The target was the ATP synthase epsilon chain from Rickettsiales.

Target sequence: MSNTILVKIILPAQMILETEADMVNIPGSDGMFGVLPGHAKLTSGIDIGVITLVSRDFEQRYFVYGGVAQVTGEELNIITEFAVDLDKTNKVNVLDNITNLKSDLSDEEVGSVEANIIAGQIERYETLLKFI

Starting nanobody, numbered sequentially along the chain: QVQLQESGGGLVQAGGSLRLSCAASGTDVSRGINGWYRQAPGKERELVASIFRDGSTNYADSVKGRFTISRDNAKNTVYLQMNSLKPEDTAVYYCAVVDFTDGYRGRAYLYWGQGTQVTVSS

Predicted complex (target, then binder):
Amino acid sequence: MSNTILVKIILPAQMILETEADMVNIPGSDGMFGVLPGHAKLTSGIDIGVITLVSRDFEQRYFVYGGVAQVTGEELNIITEFAVDLDKTNKVNVLDNITNLKSDLSDEEVGSVEANIIAGQIERYETLLKFI
Amino acid sequence: QVQLQESGGGLVQAGGSLRLSCAASGTDVSRGINGWYRQAPGKERELVASIFRDGSTNYADSVKGRFTISRDNAKNTVYLQMNSLKPEDTAVYYCAVVDFTDGYRGRAYLYWGQGTQVTVSS
Repeated sequence: MSNTILVKIILPAQMILETEADMVNIPGSDGMFGVLPGHAKLTSGIDIGVITLVSRDFEQRYFVYGGVAQVTGEELNIITEFAVDLDKTNKVNVLDNITNLKSDLSDEEVGSVEANIIAGQIERYETLLKFI
Repeated sequence: QVQLQESGGGLVQAGGSLRLSCAASGTDVSRGINGWYRQAPGKERELVASIFRDGSTNYADSVKGRFTISRDNAKNTVYLQMNSLKPEDTAVYYCAVVDFTDGYRGRAYLYWGQGTQVTVSS
């Protein structure tokens, strides 16, 4: 029996995190909840917000743009379209990303698939700003 | 009221194909994250495939290359094409939709269908 939970954050094209934590706080659809090793199995929607991984005296914080949390006892899988490590980003970097994305958007045909993808990404970064 | 109705299940020989449909009402499938899950007797419900708002997809390793999730926004319907079926694919298959609002206070709600049985005989 492990004293940690294996946490995976899975984006459409890649897994961006696989790490162990003592506990994870999740902004679930019915309120914030904590997942510890041996937690009952469940699948829950995740609100747009911050997931906190807790280990000893250390925290890692990830912003997620909605998603699904799947708890399987010793593993927590987080499936999301957008996740950012809050400890490795800051407002300046996010604003720069938004500026670059807006420039890229201006080069695309309105209503195109690429324009819609870029616009969605702009919205996700703009929402992230409200959590920094 | 959100309603998700799965259809397309049934009995099929190993190596065969089935196409599952999930017709949604009360929610817009294009605005959420949609998924197919399955649960075999005595086992946990597991994620099989997800489709995101931008149309990108993710699959469980056990079904990669055999299953395809897709979505028809005009019909508000999510599909699962299942090819090269194996007896271990036998399960009740559930459609799931995460319905959420964009923005700072966006909330997410997970809704489930009633399930459709898929049985793969050898």

Structures and outcomes alike were computed rather than measured, so every verdict on binding is a prediction from a modelled interface.

The first mutant, F52L in CDR2, was strongly disfavored by the calculation. In the starting design, the binder's F52 lay against target residues P12, I79 and E81, whereas the leucine variant could not be placed reliably on the target. Leucine is hydrophobic too, so the loss suggested that this patch needed the breadth of a flat ring, a shape well suited to lying against proline. The starting design remained the incumbent.

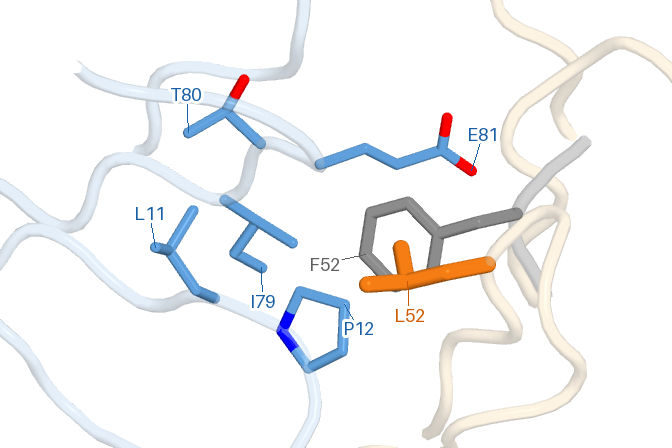
F52L beside target L11, P12, I79, T80 and E81, with the old side chain in gray, the new one in orange and target residues in blue. The close-ups each come from a single predicted structure, whose polar contacts are dashed; the description keeps to bonds found in a majority of the models.

With Y104K/L110R in CDR3, the modelled interaction became much weaker. The binder's Y104 had only grazed target K130, and its L110 had rested on target G45. No dependable binding geometry emerged for the mutant. A lysine near another lysine may have been repelled, and arginine may have been costly to bury over a glycine, but the two effects could not be separated.

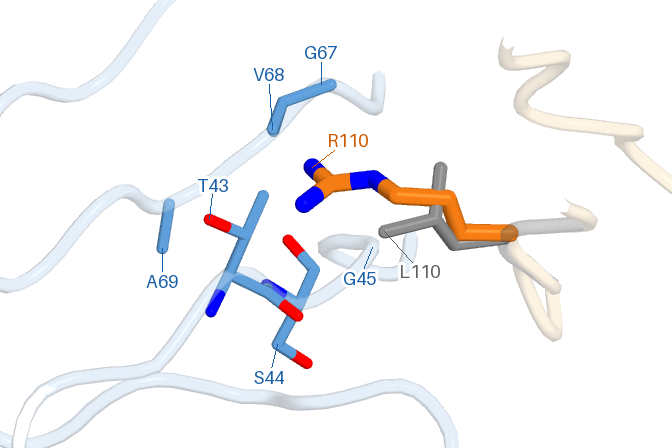
L110R, laid onto the earlier design's pose, with target T43, S44, G45, G67, V68 and A69.

F100L/Y109I, also in CDR3, was expected to help, and this mutant became the incumbent. Where F100 had leaned on target Y65, L100 settled against target G66 and E81. Y109 had made no consistent contact, and I109 merely brushed target S29. Elsewhere in the loop, L110 reached target V68, R107 exchanged its salt bridge with target D47 for a backbone hydrogen bond, and G106 lost its backbone hydrogen bond with target I48. The smaller side chains probably let the loop sit differently, although neither mutation could be credited alone.

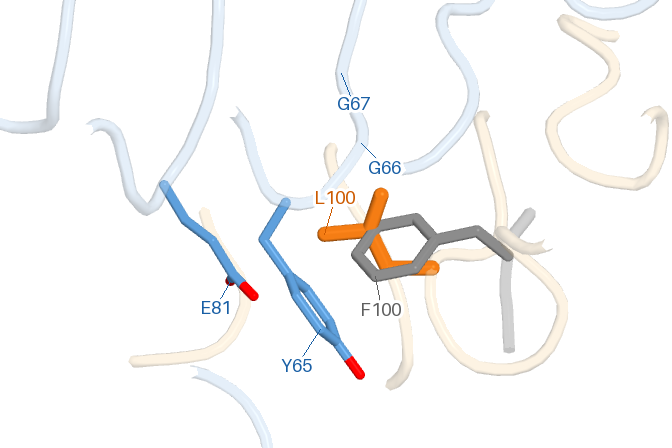
F100L, with the old binder laid onto the new pose, near target Y65, G66, G67 and E81.

The calculation heavily disfavored L100F/L110A. In the incumbent, L100 met target G66 and E81, while L110 covered target T43, S44 and V68. Restoring the ring at one site and shortening the side chain at the other left no convincing complex. Alanine was presumably too small to span the leucine's patch, though the returning phenylalanine may have contributed.

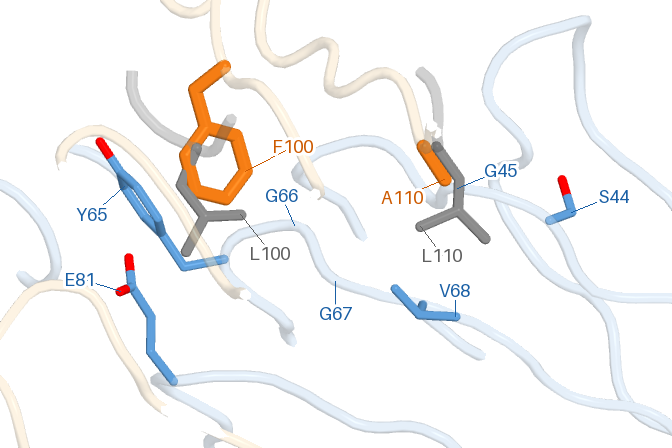
L100F/L110A among target S44, G45, Y65, G66, G67, V68 and E81.

T57L/L110Q was expected to hurt badly. T57, in CDR2, had no regular partner on the target, unlike L110 with its hold on target T43, S44 and V68. The mutant's position on the target was uncertain. Suspicion fell mainly on the glutamine, whose polar amide would need hydrogen-bond partners where leucine had needed none, but that mutation was not tested alone.

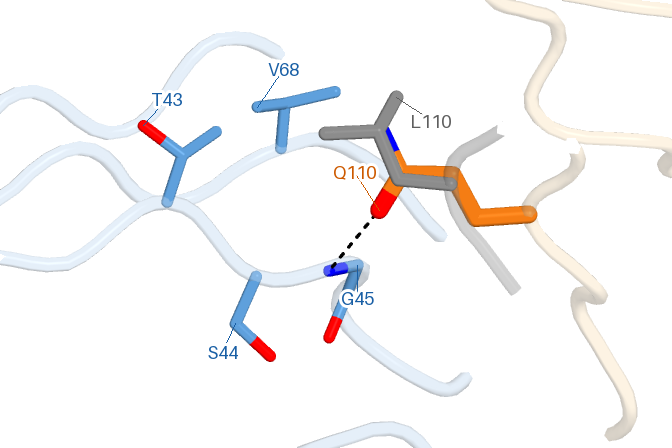
L110Q next to target T43, S44, G45 and V68.

Combining mutations in CDR2 and CDR3, F52D/A108M made the modelled interaction far weaker. F52 had covered target P12, I79, T80 and E81, and A108 had nestled against target D47, hydrogen-bonding to it through the backbone. Without a trustworthy model of the new complex, either mutation could have been responsible. Aspartate removed the ring and would bring a negative charge near target E81, while methionine may have crowded a close backbone approach.

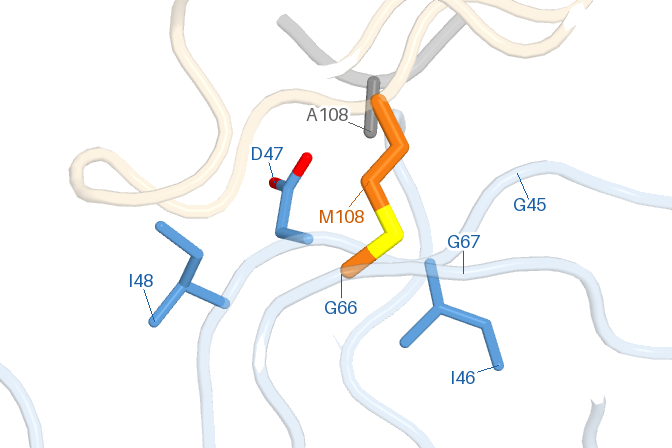
A108M, laid onto the earlier design's pose, with target G45, I46, D47, I48, G66 and G67.

F52V was disfavored by the calculation. Valine still touched target P12 and E81, but it no longer reached I79 or T80. The binder's framework residue Y37 also lost contact with target T43, and its R107 lost the backbone hydrogen bond to target D47. A short, branched side chain thus covered only part of the ring's footprint, apparently with consequences across the interface.

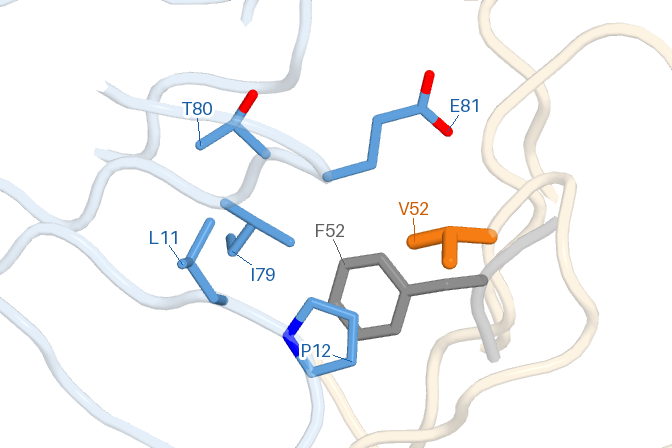
F52V alongside target L11, P12, I79, T80 and E81.

The modelled interaction weakened sharply with S50L in CDR2. The serine had made only glancing contact with target I79, and the leucine mutant found no reliable docking position. Although a leucine beside an isoleucine can add hydrophobic contact, it needs room to do so, and there may have been too little here.

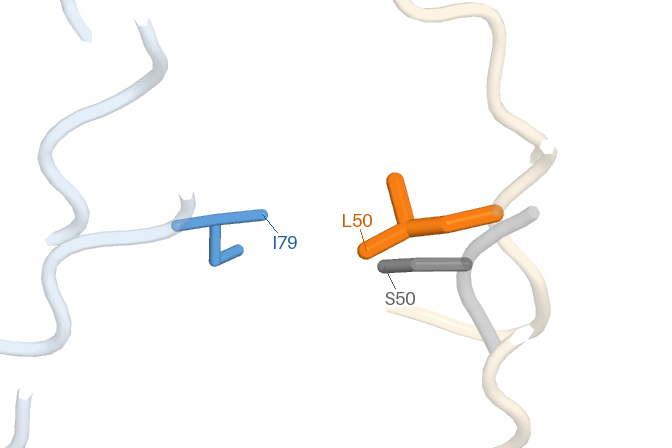
S50L and target I79.

L100I was favored by the calculation and was carried forward, together with I109, in a new incumbent. Isoleucine kept the contact with target G66 but gave up that with E81. Nearby, the binder's D102 now lay against target Y65 and hydrogen-bonded to it, and the backbone of G103 bonded to the same tyrosine. In exchange, R107 lost its backbone hydrogen bond to target D47, and L110 drew away from target V68. Because the two side chains are isomers, shape was the likely cause: branching closer to the backbone may have steered the next stretch of CDR3 toward target Y65.

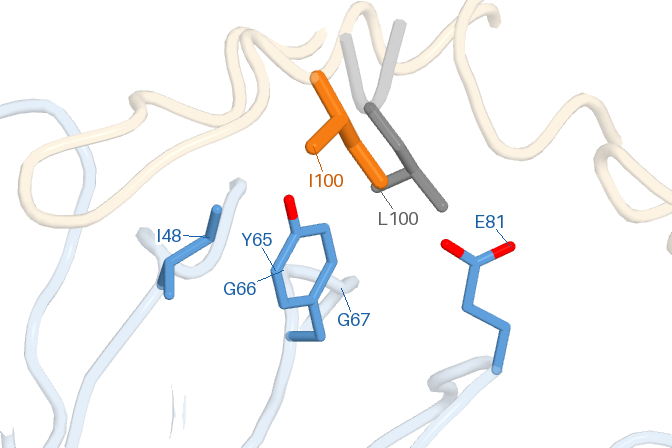
L100I with target I48, Y65, G66, G67 and E81.

G106R, in CDR3, was expected to hurt considerably. In the new incumbent, G106 formed a backbone-to-backbone hydrogen bond with target I48, whereas arginine only skimmed target D47. The binder's R107 gained a salt bridge with target D30, and its L110 regained target V68, but R107 stopped resting on target D47 and D102 lost its hold on target Y65. Glycine probably permitted a close approach or a backbone bend that arginine could not reproduce, and the new salt bridge did not compensate.

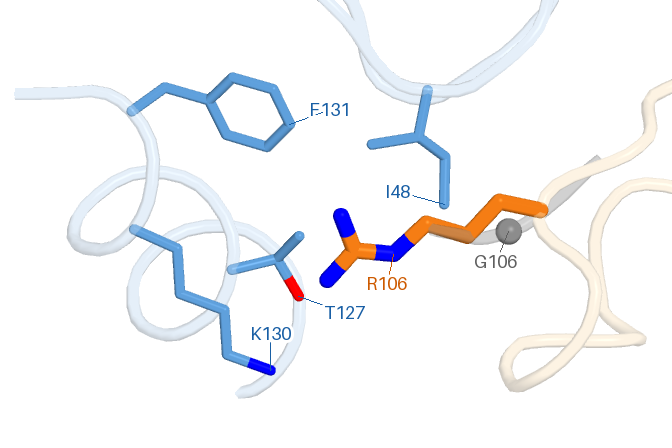
G106R near target I48, T127, K130 and F131.

The calculation strongly disfavored I100W. Isoleucine had fitted against target G66, but with tryptophan no credible bound arrangement appeared. The large indole may have held the loop away from the target, a reading consistent with the better predictions for designs carrying leucine or isoleucine here than for those carrying phenylalanine.

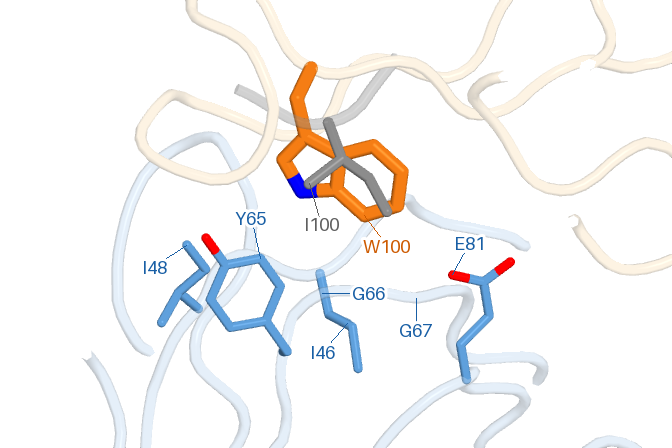
I100W amid target I46, I48, Y65, G66, G67 and E81.

A much weaker modelled interaction followed from L110Y. The incumbent's leucine sat against target T43 and S44, and the tyrosine mutant could not be positioned with confidence. This single mutation showed that position 110 was sensitive in its own right. Taken with the paired mutants carrying arginine, alanine or glutamine, it suggested a need for a nonpolar side chain of medium size.

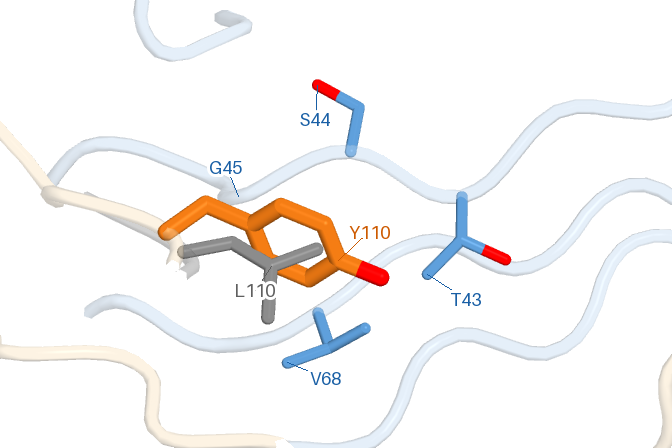
L110Y beside target T43, S44, G45 and V68.

R53W/T101Y was expected to do substantial harm. R53, in CDR2, had lain along target E81 and formed a salt bridge with it, despite the nearby positive charge of target R124. T101, in CDR3, had scarcely met target I48. The mutant gave no well-defined complex. Loss of the charge pair was a plausible cause, as was the bulk of either new aromatic ring.

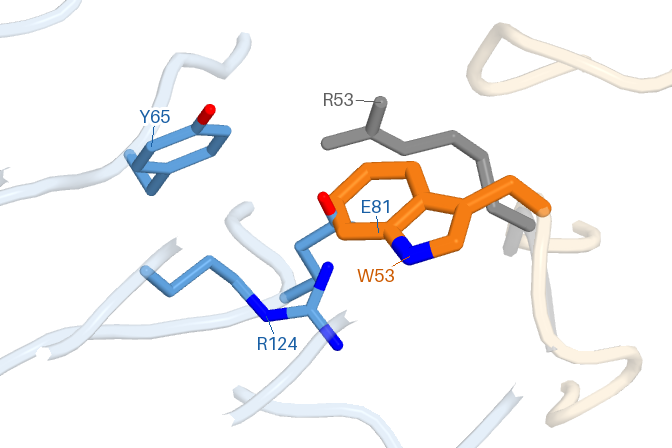
R53W, laid onto the earlier design's pose, with target Y65, E81 and R124.

G103P/Y104R left the modelled interaction far weaker. The backbone of G103 had hydrogen-bonded to target Y65, and Y104 had rested against K130 and F131 on a target helix. Neither replacement kept a consistent contact. The binder's D102 also came away from target Y65, and its R107 no longer pressed against target D47. Proline restricts the backbone and lacks an amide hydrogen, while arginine replaced an aromatic ring with a positive charge near target K130, so either could have dislodged the loop.

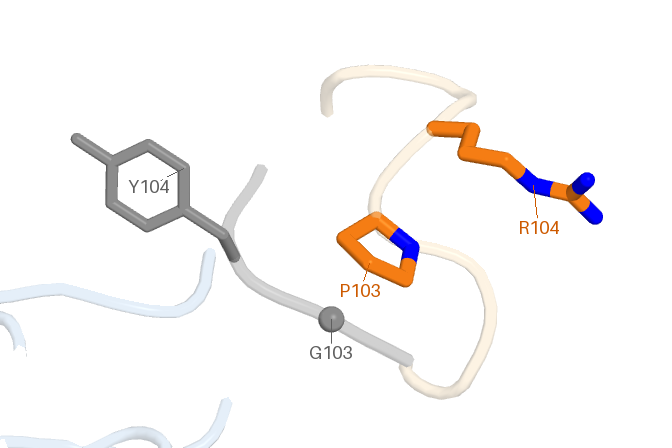
G103P/Y104R, with the old binder laid onto the new pose and no target residue close enough to be drawn.

T57Y/D102I was disfavored by a wide margin. T57 had lightly touched target P12, and Y57 gained a backbone-to-backbone hydrogen bond with target A13. I102, however, kept none of the aspartate's contact with target Y65, and the neighboring G103 lost its bond to that tyrosine too. Since an isoleucine side chain cannot accept a hydrogen bond, disruption around target Y65 seemed the likelier explanation, though the mutations were not separated.

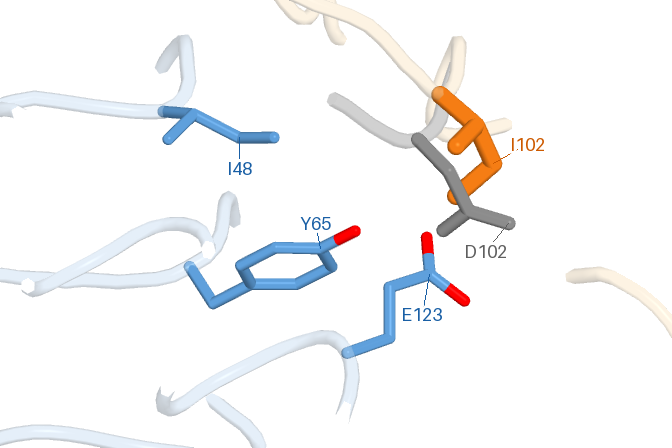
D102I with target I48, Y65 and E123.

For F52Y/Y104K, the modelled interaction weakened greatly. F52 had spanned target P12, I79, T80 and E81, Y104 had met target K130 and F131, and the mutant had no reliable placement. The added hydroxyl at position 52 may have fitted poorly in a snug site. Equally, lysine at position 104 would have traded aromatic contact for a like charge near target K130.

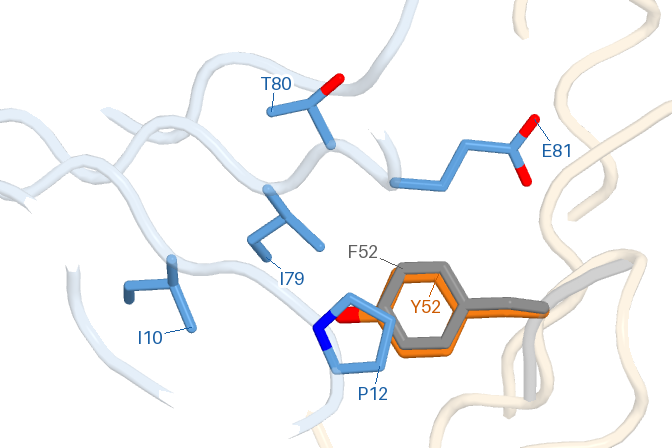
F52Y among target I10, P12, I79, T80 and E81.

R53N was expected to hurt severely. Arginine had supplied both close contact and a salt bridge with target E81, and without it the complex could not be modelled confidently. Asparagine is polar but shorter and uncharged, so reach, positive charge or both appeared to matter more than any relief from repulsion by target R124.

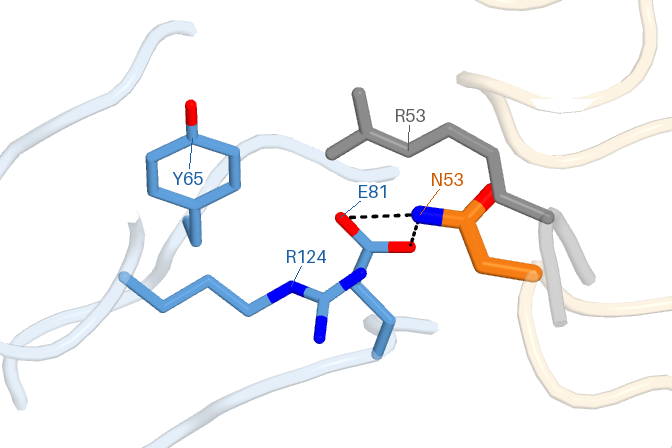
R53N near target Y65, E81 and R124.

The best design overall was the incumbent produced by L100I, which differed from the starting nanobody by F100I/Y109I. The calculation favored it strongly over the start, although its predicted interface was only moderately confident.

Final sequence: QVQLQESGGGLVQAGGSLRLSCAASGTDVSRGINGWYRQAPGKERELVASIFRDGSTNYADSVKGRFTISRDNAKNTVYLQMNSLKPEDTAVYYCAVVDITDGYRGRAILYWGQGTQVTVSS

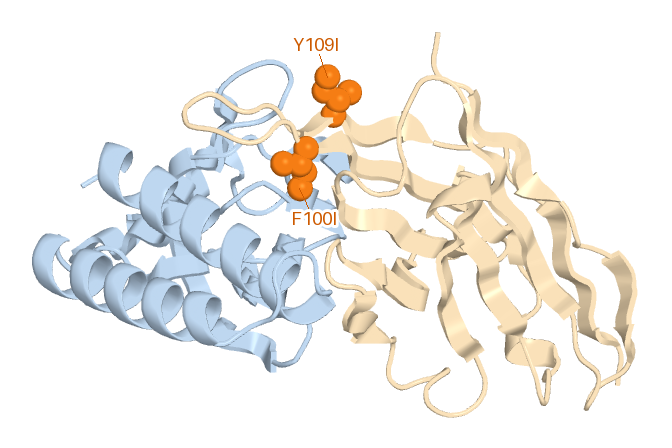
The whole final complex, with the target in pale blue, the binder in pale orange and the side chains that differ from the start, I100 and I109, as orange spheres.

Against this target, the predictions favored a binder that engaged the strands and adjoining loops with closely fitted nonpolar side chains. These were phenylalanine at position 52 over target P12 and I79 to E81, isoleucine at 100 against target G66, and leucine at 110 against target T43 and S44. Isoleucine at 109 was retained, but its own contribution was never isolated. The binder's framework added support, with E44 at target K41, L47 at target I79 and W112 at target T43.

Around those contacts, the predictions favored arginine at binder position 53 to pair with target E81, and glycine at 106 to bring the backbone up to target I48. Paired mutations also suggested keeping the binder's D102 and G103 for hydrogen bonds to target Y65, and its aromatic Y104 against target K130 and F131. The clearest changes to avoid, according to the calculation, were shrinking position 52, adding bulk at 50 or 106, placing large aromatic rings at 100 or 110, and giving up the long, positive side chain at 53.